The target is the KANL3/Tex30 alpha/beta hydrolase-like domain-containing protein from bacteria.

Target sequence: MIGELGSDGLVIGGKSMGGRMASLVADECEVAGLVCLGYPFHPPAKPEKTRTEHLAGLVTPTLVVQGDRDRFGTPEEVAGYELSGSIHVHWIPDGDHDLVPRKRSGRTAEQNWVEATEEILGFLNRIVG

Starting nanobody, numbered sequentially rather than by an antibody scheme: QVQLQESGGGLVQPGGSLRLSCAASGSVFNIFLAGWYRQDPGKGRELVALIFPEDMTYYAGSVKGRFTISRDNAKNTVYLEMSSLKPEDTAVYYCNAAAILRNRRAGNFWGQGTQVTVSS

The two are predicted to dock like this:
């Protein structure tokens, strides 16, 4: 419910498409921050079909927590995108779209989700504290 | 000031069910991220379940399919429904929440824990 106490201090977000939908309304609703988990920068196997146009002008402080093996957008691909300076992408080592690492990485899904949680908490403290 | 109060723990037989509640009190504007963790004596806390905006959830593999996290934003309360309980689920369960306060500050809050014991 955006707007019951005003949008000052409100943080919105979501996972995958939920995060993308939140990103489309963040500036218009004047929220304090946006958190996206596994932003779907493009469909798998169609890297030219990007979903980034509105991100270039986004003024809402934004954290994207992304696995570095996420098929919806890899570090190499994202480095080439025009993203607003308000957006910080945090890469989770060996994480896929659900932040799950391969067994051979030596990391666990729990470790990756704990790291994501810590980054989100740090972000929240920076933008509203 | 925000306080998290867990309730609903107790002794239950294997195969039984429990519902844990975590009520947030104080100057809470909204809970952005909440979760349940559990801890065996002498070990670190293990993540059990998380709930995110739009009620997106994550579950540890050991509890997936048996536990359900949910929340009631009107009551600033987070729940953990536990079913098909096993002796290995015995632990102290802690609620954690990242919340935005009415004074526009954010904080990471922990409850004091509630004991769950699964035993014949």

All structures and effects described here were predicted computationally, and none was confirmed by experiment.

## Round 1: Position 98

The first edit, p.Ala98Ile, enlarged a CDR3 residue of the binder that rested against Leu121 in a target helix. The variant was predicted to bind much more tightly and became the working design. Ile98 kept the Leu121 contact and also reached the target's Thr117, while the binder's Leu33 and Phe52 gained contact with Ile120. The branched hydrocarbon probably filled space along the helix that alanine's methyl group had left open.

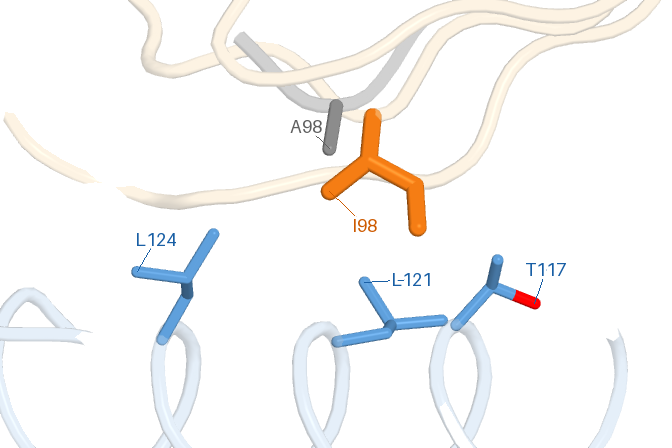
The edit p.Ala98Ile beside target Thr117, Leu121 and Leu124, with the old side chain gray, the new one orange and target residues blue. Each close-up shows one of several predicted models, with close polar atoms joined by dashes; the text goes by what most predictions agree on, which may be fewer bonds.

## Round 2: Positions 52, 53 and 107

In p.Phe52Val/p.Pro53Asn/p.Gly107Lys, the outgoing CDR2 phenylalanine had lain against the target's Leu37, Trp113 and Ile120. The proline had only grazed target Gly13, and the CDR3 glycine, Leu121. Predicted binding was reduced, and the edits were dropped.

The binder settled differently, with Val52 touching target Gly14 and Leu37 but neither Trp113 nor Ile120. Asn53 and Lys107 made only faint contact. Losing the large ring was a plausible cause, although the edits were not separated.

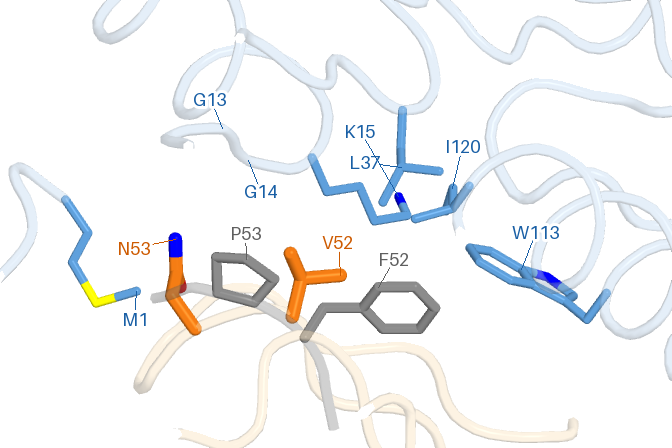
The edits p.Phe52Val/p.Pro53Asn near target Gly13, Gly14, Leu37, Trp113 and Ile120.

## Round 3: Positions 53, 54 and 58

Next, p.Pro53Asn/p.Glu54Thr/p.Tyr58Asp altered CDR2. The binder's Pro53 and Glu54 had brushed target Gly13, while Tyr58 had leaned on Glu110 and Trp113. Together the edits were predicted to stabilize the complex, and all were carried forward.

The nanobody moved on the target. Asn53 hydrogen-bonded to the backbone of target Val11, and Thr54 to that of Gly13 while also touching Ile12. Asp58 formed a salt bridge with target Lys15, though it lay near the like-charged Asp98. In the binder's framework, Tyr37 gained a hydrogen bond to Trp113. Short polar side chains probably suited the exposed backbone of this target strand, but no single edit could be credited from this round.

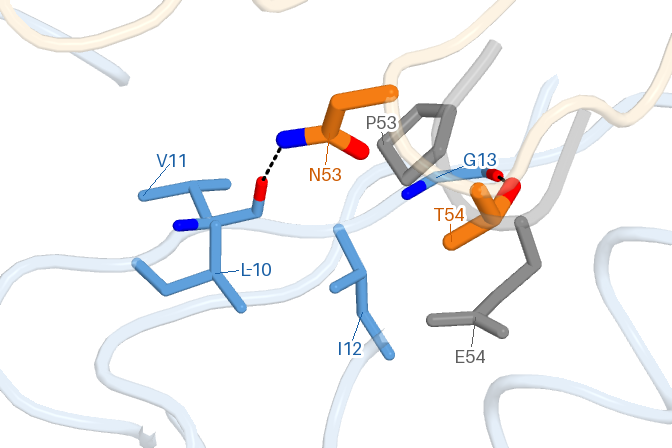
The edits p.Pro53Asn/p.Glu54Thr along target Leu10 to Gly13, with the old binder laid onto the new pose.

## Round 4: Position 56

The edit p.Met56Ser shortened a CDR2 side chain that had reached the target's Gly18. It was predicted to improve binding and joined the working design. Ser56 sat against target Gly14 and hydrogen-bonded to the backbone of Lys15, a residue that the binder's Phe52 now touched too. Glycines leave a strand's backbone accessible, and a small polar residue could probably approach it more closely than methionine.

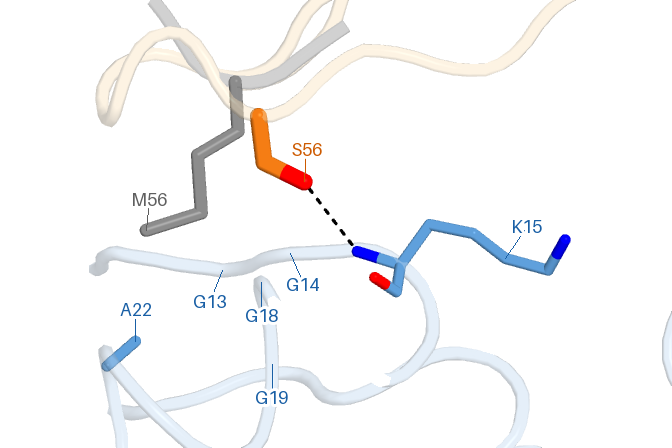
The edit p.Met56Ser near target Gly14, Lys15 and Gly18.

## Round 5: Position 53

With p.Asn53Pro, the original proline replaced the binder asparagine that hydrogen-bonded to the target's Val11 backbone and touched Ile12. The variant was predicted to bind far more weakly and was discarded. Pro53 hardly reached Val11, and the binder's Phe32, Phe52 and Ser56 each lost contact with part of the same strand. Proline cannot donate a hydrogen bond and restricts backbone shape, so it may have disturbed the fit of the whole loop.

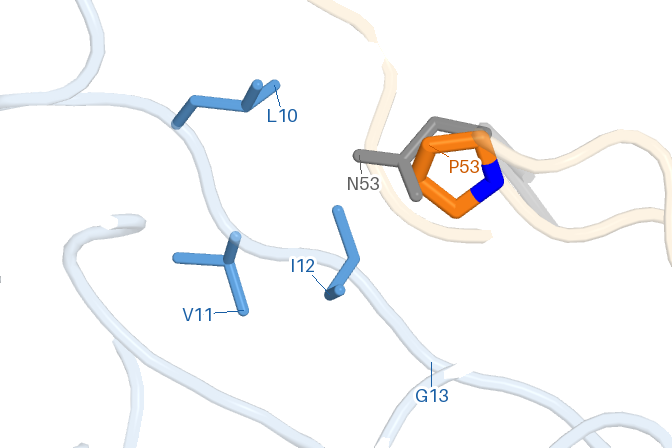
The edit p.Asn53Pro beside target Leu10, Val11, Ile12 and Gly13.

## Round 6: Position 53

The edit p.Asn53Asp put a carboxylate in place of the binder amide that met target Val11 and Ile12. Predicted binding was essentially unchanged, so Asn53 stayed. Asp53 only skimmed the target from Leu10 to Gly13, without the hydrogen bond, but neighboring contacts held. That bond therefore seemed dispensable, and a compact polar residue that left the loop undisturbed may have been enough.

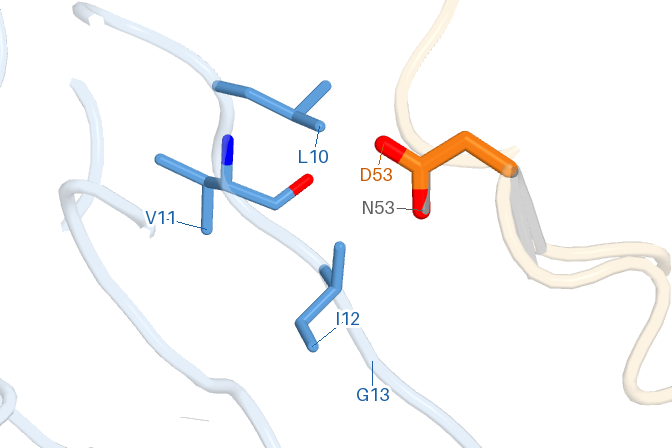
The edit p.Asn53Asp alongside target Leu10 through Gly13.

## Round 7: Position 58

Another reversion, p.Asp58Tyr, replaced the binder aspartate that paired with target Lys15 and sat close to target Asp98. The complex was predicted to be about as stable as before, and Asp58 was retained. Tyr58 lay against both target residues, while the binder's Tyr37 lost its hydrogen bond to Trp113. Ring contacts and relief from charge repulsion may have offset the lost bonds. This suggested that the gain in round 3 owed more to positions 53 and 54.

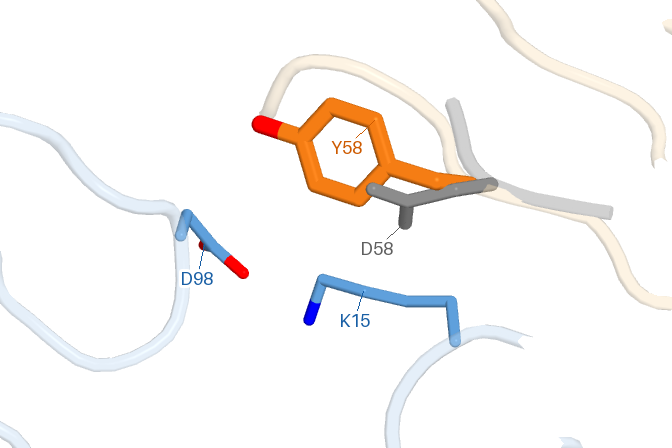
The edit p.Asp58Tyr next to target Lys15 and Asp98.

## Round 8: Position 105

In CDR3, p.Arg105Leu changed a residue in only glancing contact with the target's Asn125 and Val128. It was predicted to have no appreciable effect on binding and was not kept. Leu105 touched the same residues just as lightly. The position probably lay too far toward the rim for charge or hydrophobicity to matter much.

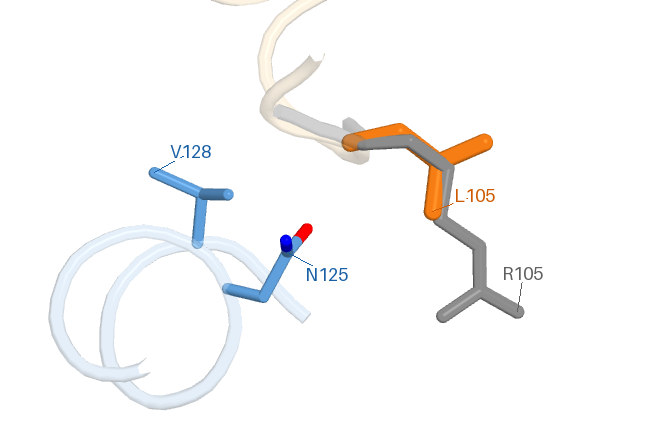
The edit p.Arg105Leu near target Asn125 and Val128.

## Round 9: Positions 30, 54 and 104

The set p.Asn30Arg/p.Thr54Tyr/p.Arg104Met spanned all the CDRs. The binder's Asn30 had touched target Leu10, Thr54 had met Ile12 and bonded to the Gly13 backbone, and Arg104 had bonded to the Val128 backbone. The combination was predicted to impair binding and was set aside.

Tyr54 still touched Ile12, but both hydrogen bonds were gone. Arg30 merely brushed target Asp8, and Met104 the end of the target chain. A bulky ring may have fitted the strand less well than threonine, though the other edits could have contributed.

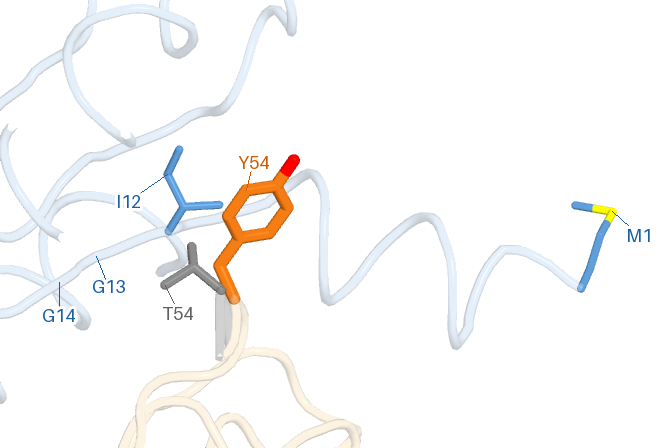
The edit p.Thr54Tyr near target Met1, Ile12, Gly13 and Gly14.

## Round 10: Position 50

The edit p.Leu50Met exchanged a CDR2 residue resting on the target's Trp113 for a longer, more flexible one. Predicted binding stayed about level, and the working design kept leucine. Met50 held on to Trp113 and extended to target Leu37. Either nonpolar side chain apparently covered the tryptophan adequately, and the added contact brought no evident benefit.

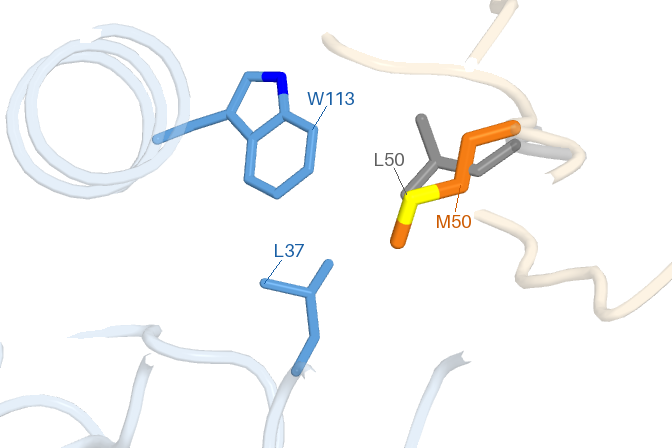
The edit p.Leu50Met with target Leu37 and Trp113.

## Round 11: Positions 30, 54 and 58

With p.Asn30Gly/p.Thr54Glu/p.Asp58Tyr, the binder changed at the residues that met target Leu10, Ile12 and Gly13, and Lys15, respectively. This variant was predicted to bind more weakly and went no further.

Neither Gly30 nor Glu54 kept a consistent contact, and Tyr58 lay against target Asp98 and Val100. Because Tyr58 alone had been neutral, the other edits were the likelier causes. Glutamate is long and costly to strip of water, which may have made it a poor partner for the strand.

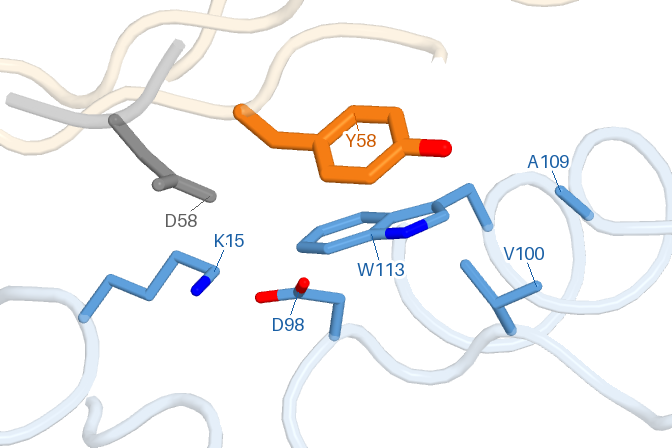
The edit p.Asp58Tyr among target Lys15, Asp98, Val100 and Trp113.

## Round 12: Position 52

The edit p.Phe52Asn replaced the binder ring that covered the target's Gly13, Gly14, Lys15 and Leu37. It was predicted to destabilize the complex severely, so Phe52 remained. Asn52 hydrogen-bonded to the Gly13 backbone but touched none of the others, and the binder's Leu33 and Tyr37 lost contacts with Trp113. A new hydrogen bond apparently could not replace a broad nonpolar face lying over the glycines and Leu37.

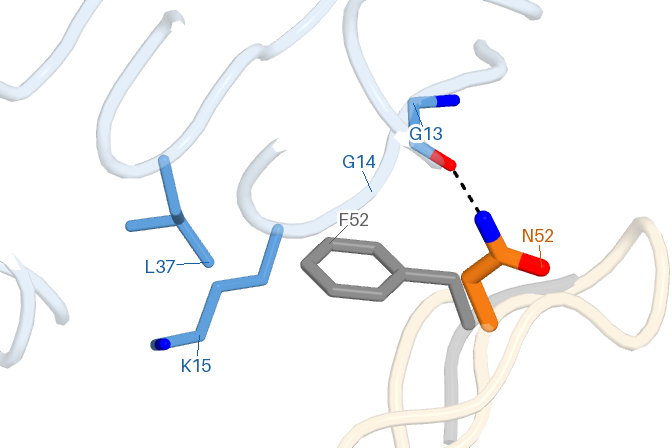
The edit p.Phe52Asn near target Gly13, Gly14, Lys15 and Leu37.

## Round 13: Position 53

An aromatic ring was introduced by p.Asn53Phe, where the binder's asparagine had engaged target Val11 and Ile12. Predicted binding fell, and the edit was not adopted. Phe53 made only marginal contact with Val11, and the binder's Phe32 lost touch with Gly13, as it had with Pro53. Since aspartate had been tolerated without the hydrogen bond, bulk or shape was the likelier problem.

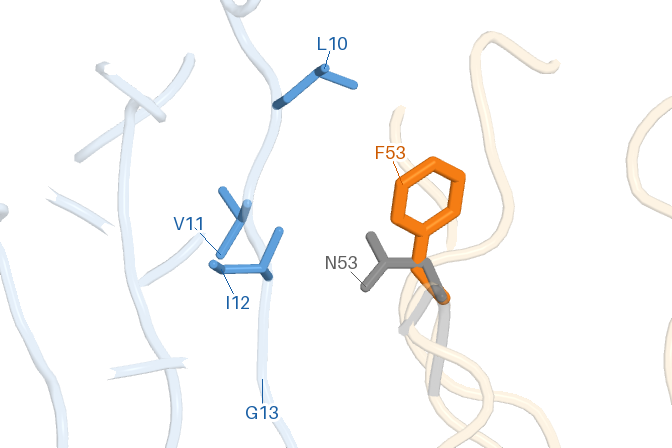
The edit p.Asn53Phe beside target Leu10 through Gly13.

## Round 14: Positions 52, 54 and 98

In p.Phe52His/p.Thr54Ser/p.Ile98Glu, the outgoing binder residues were the ring over target Gly13 to Lys15 and Leu37, the threonine at Ile12 and Gly13, and the isoleucine on Thr117. Predicted binding was sharply reduced, and the set was rejected. The variant could not be placed reliably on the target, so its contacts were unknown. Making positions 52 and 98 more polar may have undermined hydrophobic packing, but the blame could not be divided.

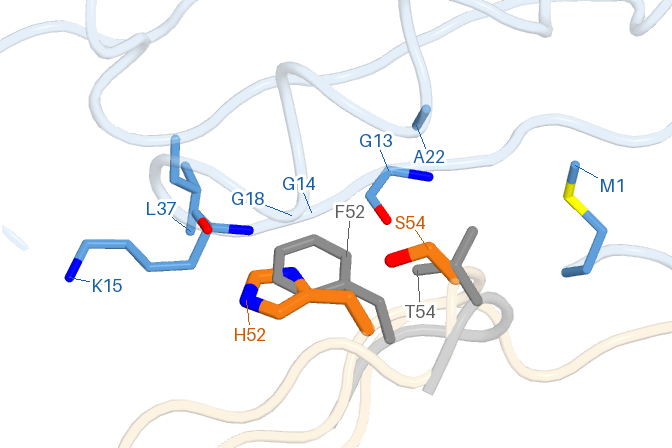
The edits p.Phe52His/p.Thr54Ser near target Gly13, Gly14, Lys15 and Leu37, with the variant laid onto the working design's pose.

## Round 15: Position 54

The edit p.Thr54Asn changed only the binder residue that touched target Ile12 and bonded to the Gly13 backbone. It was predicted to impair binding, and threonine was kept. Asn54 preserved the hydrogen bond but lost Ile12, while the binder's Ser56 lost its hold on Gly14 and Lys15. Threonine's compact branch, pairing a methyl with a hydroxyl, probably provided packing and helped seat the loop.

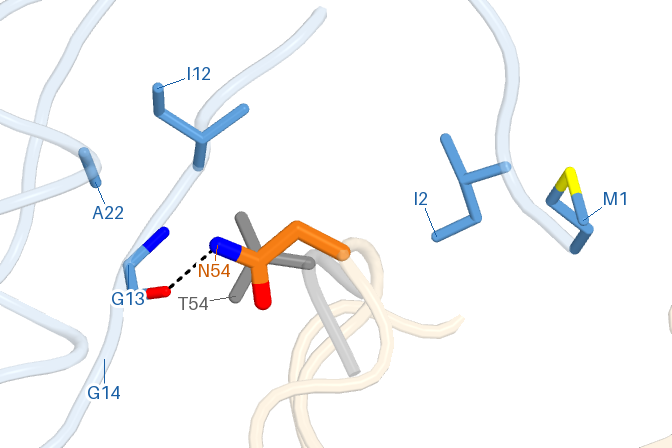
The edit p.Thr54Asn near target Ile12, Gly13 and Gly14.

## Round 16: Position 108

In CDR3, p.Asn108Met replaced a residue that scarcely reached the target's Leu121. The variant was predicted to bind about as tightly as the working design, which stayed as it was. Met108 only brushed target Thr117 and Leu121. It probably buried too little surface for its greater hydrophobicity to count.

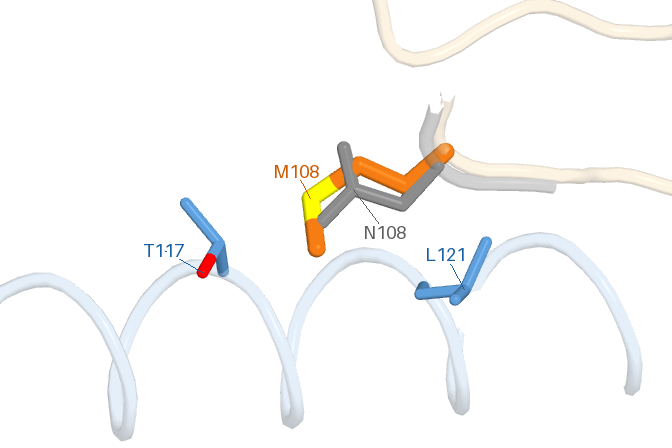
The edit p.Asn108Met near target Thr117 and Leu121.

## Round 17: Position 104

The edit p.Arg104Ser shortened the CDR3 residue that hydrogen-bonded to the backbone of target Val128. Predicted binding was little changed, and Arg104 was retained. Ser104 lost the bond and only grazed target Val128 and Gly129. A bond at the exposed end of a chain competes with water and may have been worth little, which pointed toward the other edits in round 9.

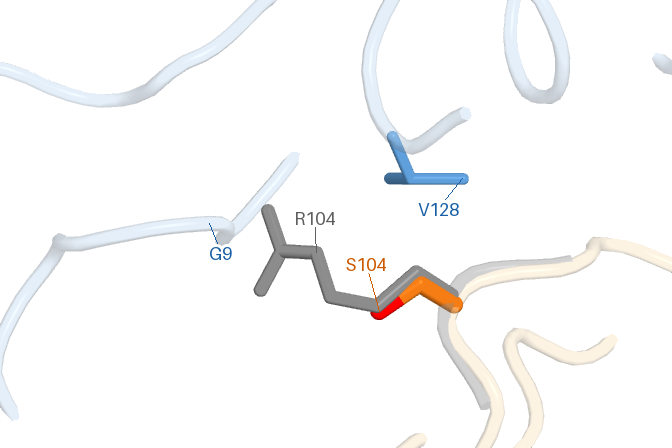
The edit p.Arg104Ser with target Gly9 and Val128.

## Round 18: Positions 32, 52 and 106

The set p.Phe32Trp/p.Phe52Gln/p.Ala106Pro touched each CDR. The binder's Phe32 had nestled among target Val11, Ile12, Gly13, Val35, Ile120 and Leu124, and Phe52 had covered Gly13 to Lys15 and Leu37. Ala106 had met Leu124 and bonded through its backbone to Asn125. The edits were predicted to destabilize the complex greatly and were dropped.

No trustworthy structure of the complex emerged. Tryptophan might have crowded the pocket, glutamine lacks an aromatic face, and proline has no backbone NH, but their separate effects were unknown.

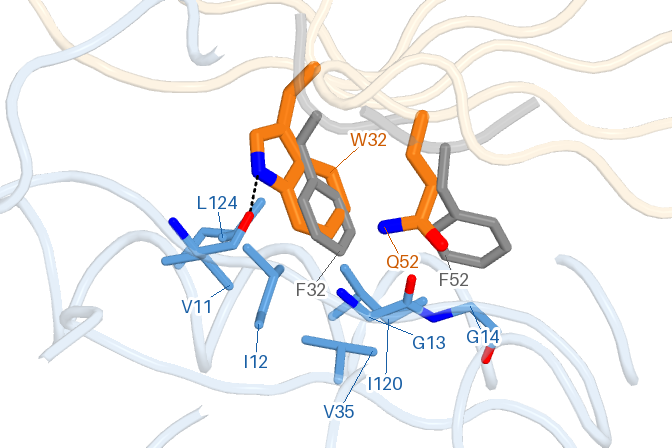
The edits p.Phe32Trp/p.Phe52Gln near target Val11 to Gly14, Val35, Ile120 and Leu124.

## The final design and what the target wants

The best design was the one reached in round 4, carrying p.Pro53Asn/p.Glu54Thr/p.Met56Ser/p.Tyr58Asp/p.Ala98Ile. It was predicted to bind far more tightly than the starting nanobody, with a confidently modelled interface.

Final sequence: QVQLQESGGGLVQPGGSLRLSCAASGSVFNIFLAGWYRQDPGKGRELVALIFNTDSTDYAGSVKGRFTISRDNAKNTVYLEMSSLKPEDTAVYYCNAIAILRNRRAGNFWGQGTQVTVSS

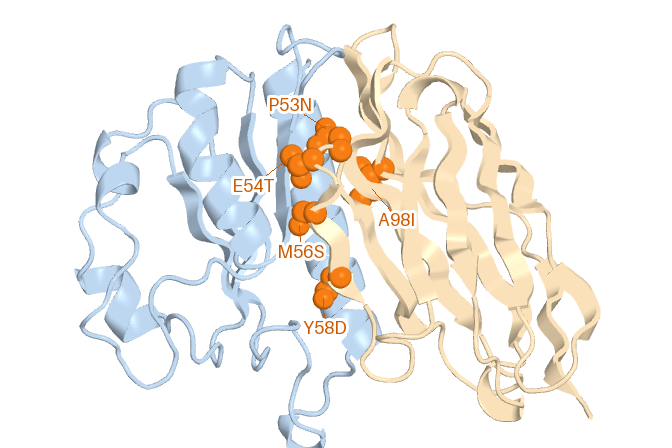
The final complex, with the target pale blue, the binder pale orange and the side chains that differ from the start as orange spheres.

The predictions favored a hydrophobic core bridging the target's strands and its helix around Trp113 to Leu124. The binder's Phe52 covered Gly13 to Lys15 and Leu37, and every variant that replaced it fared worse. Ile98 was much preferred to alanine against the helix, and leucine or methionine served at position 50 over Trp113. Phe32 sat amid nonpolar residues, although it was never changed alone.

Along the target strand from Val11 to Lys15, the predictions favored compact polar residues in CDR2: asparagine or aspartate at 53, threonine at 54 and serine at 56. Binder positions 58, 104, 105 and 108 tolerated the single edits tried, so the salt bridge and rim contacts seemed secondary. The predictions argued against proline or a bulky ring at 53, against giving up threonine at 54, and against trading the phenylalanine at 52 for a small or polar side chain, even one that gained a hydrogen bond.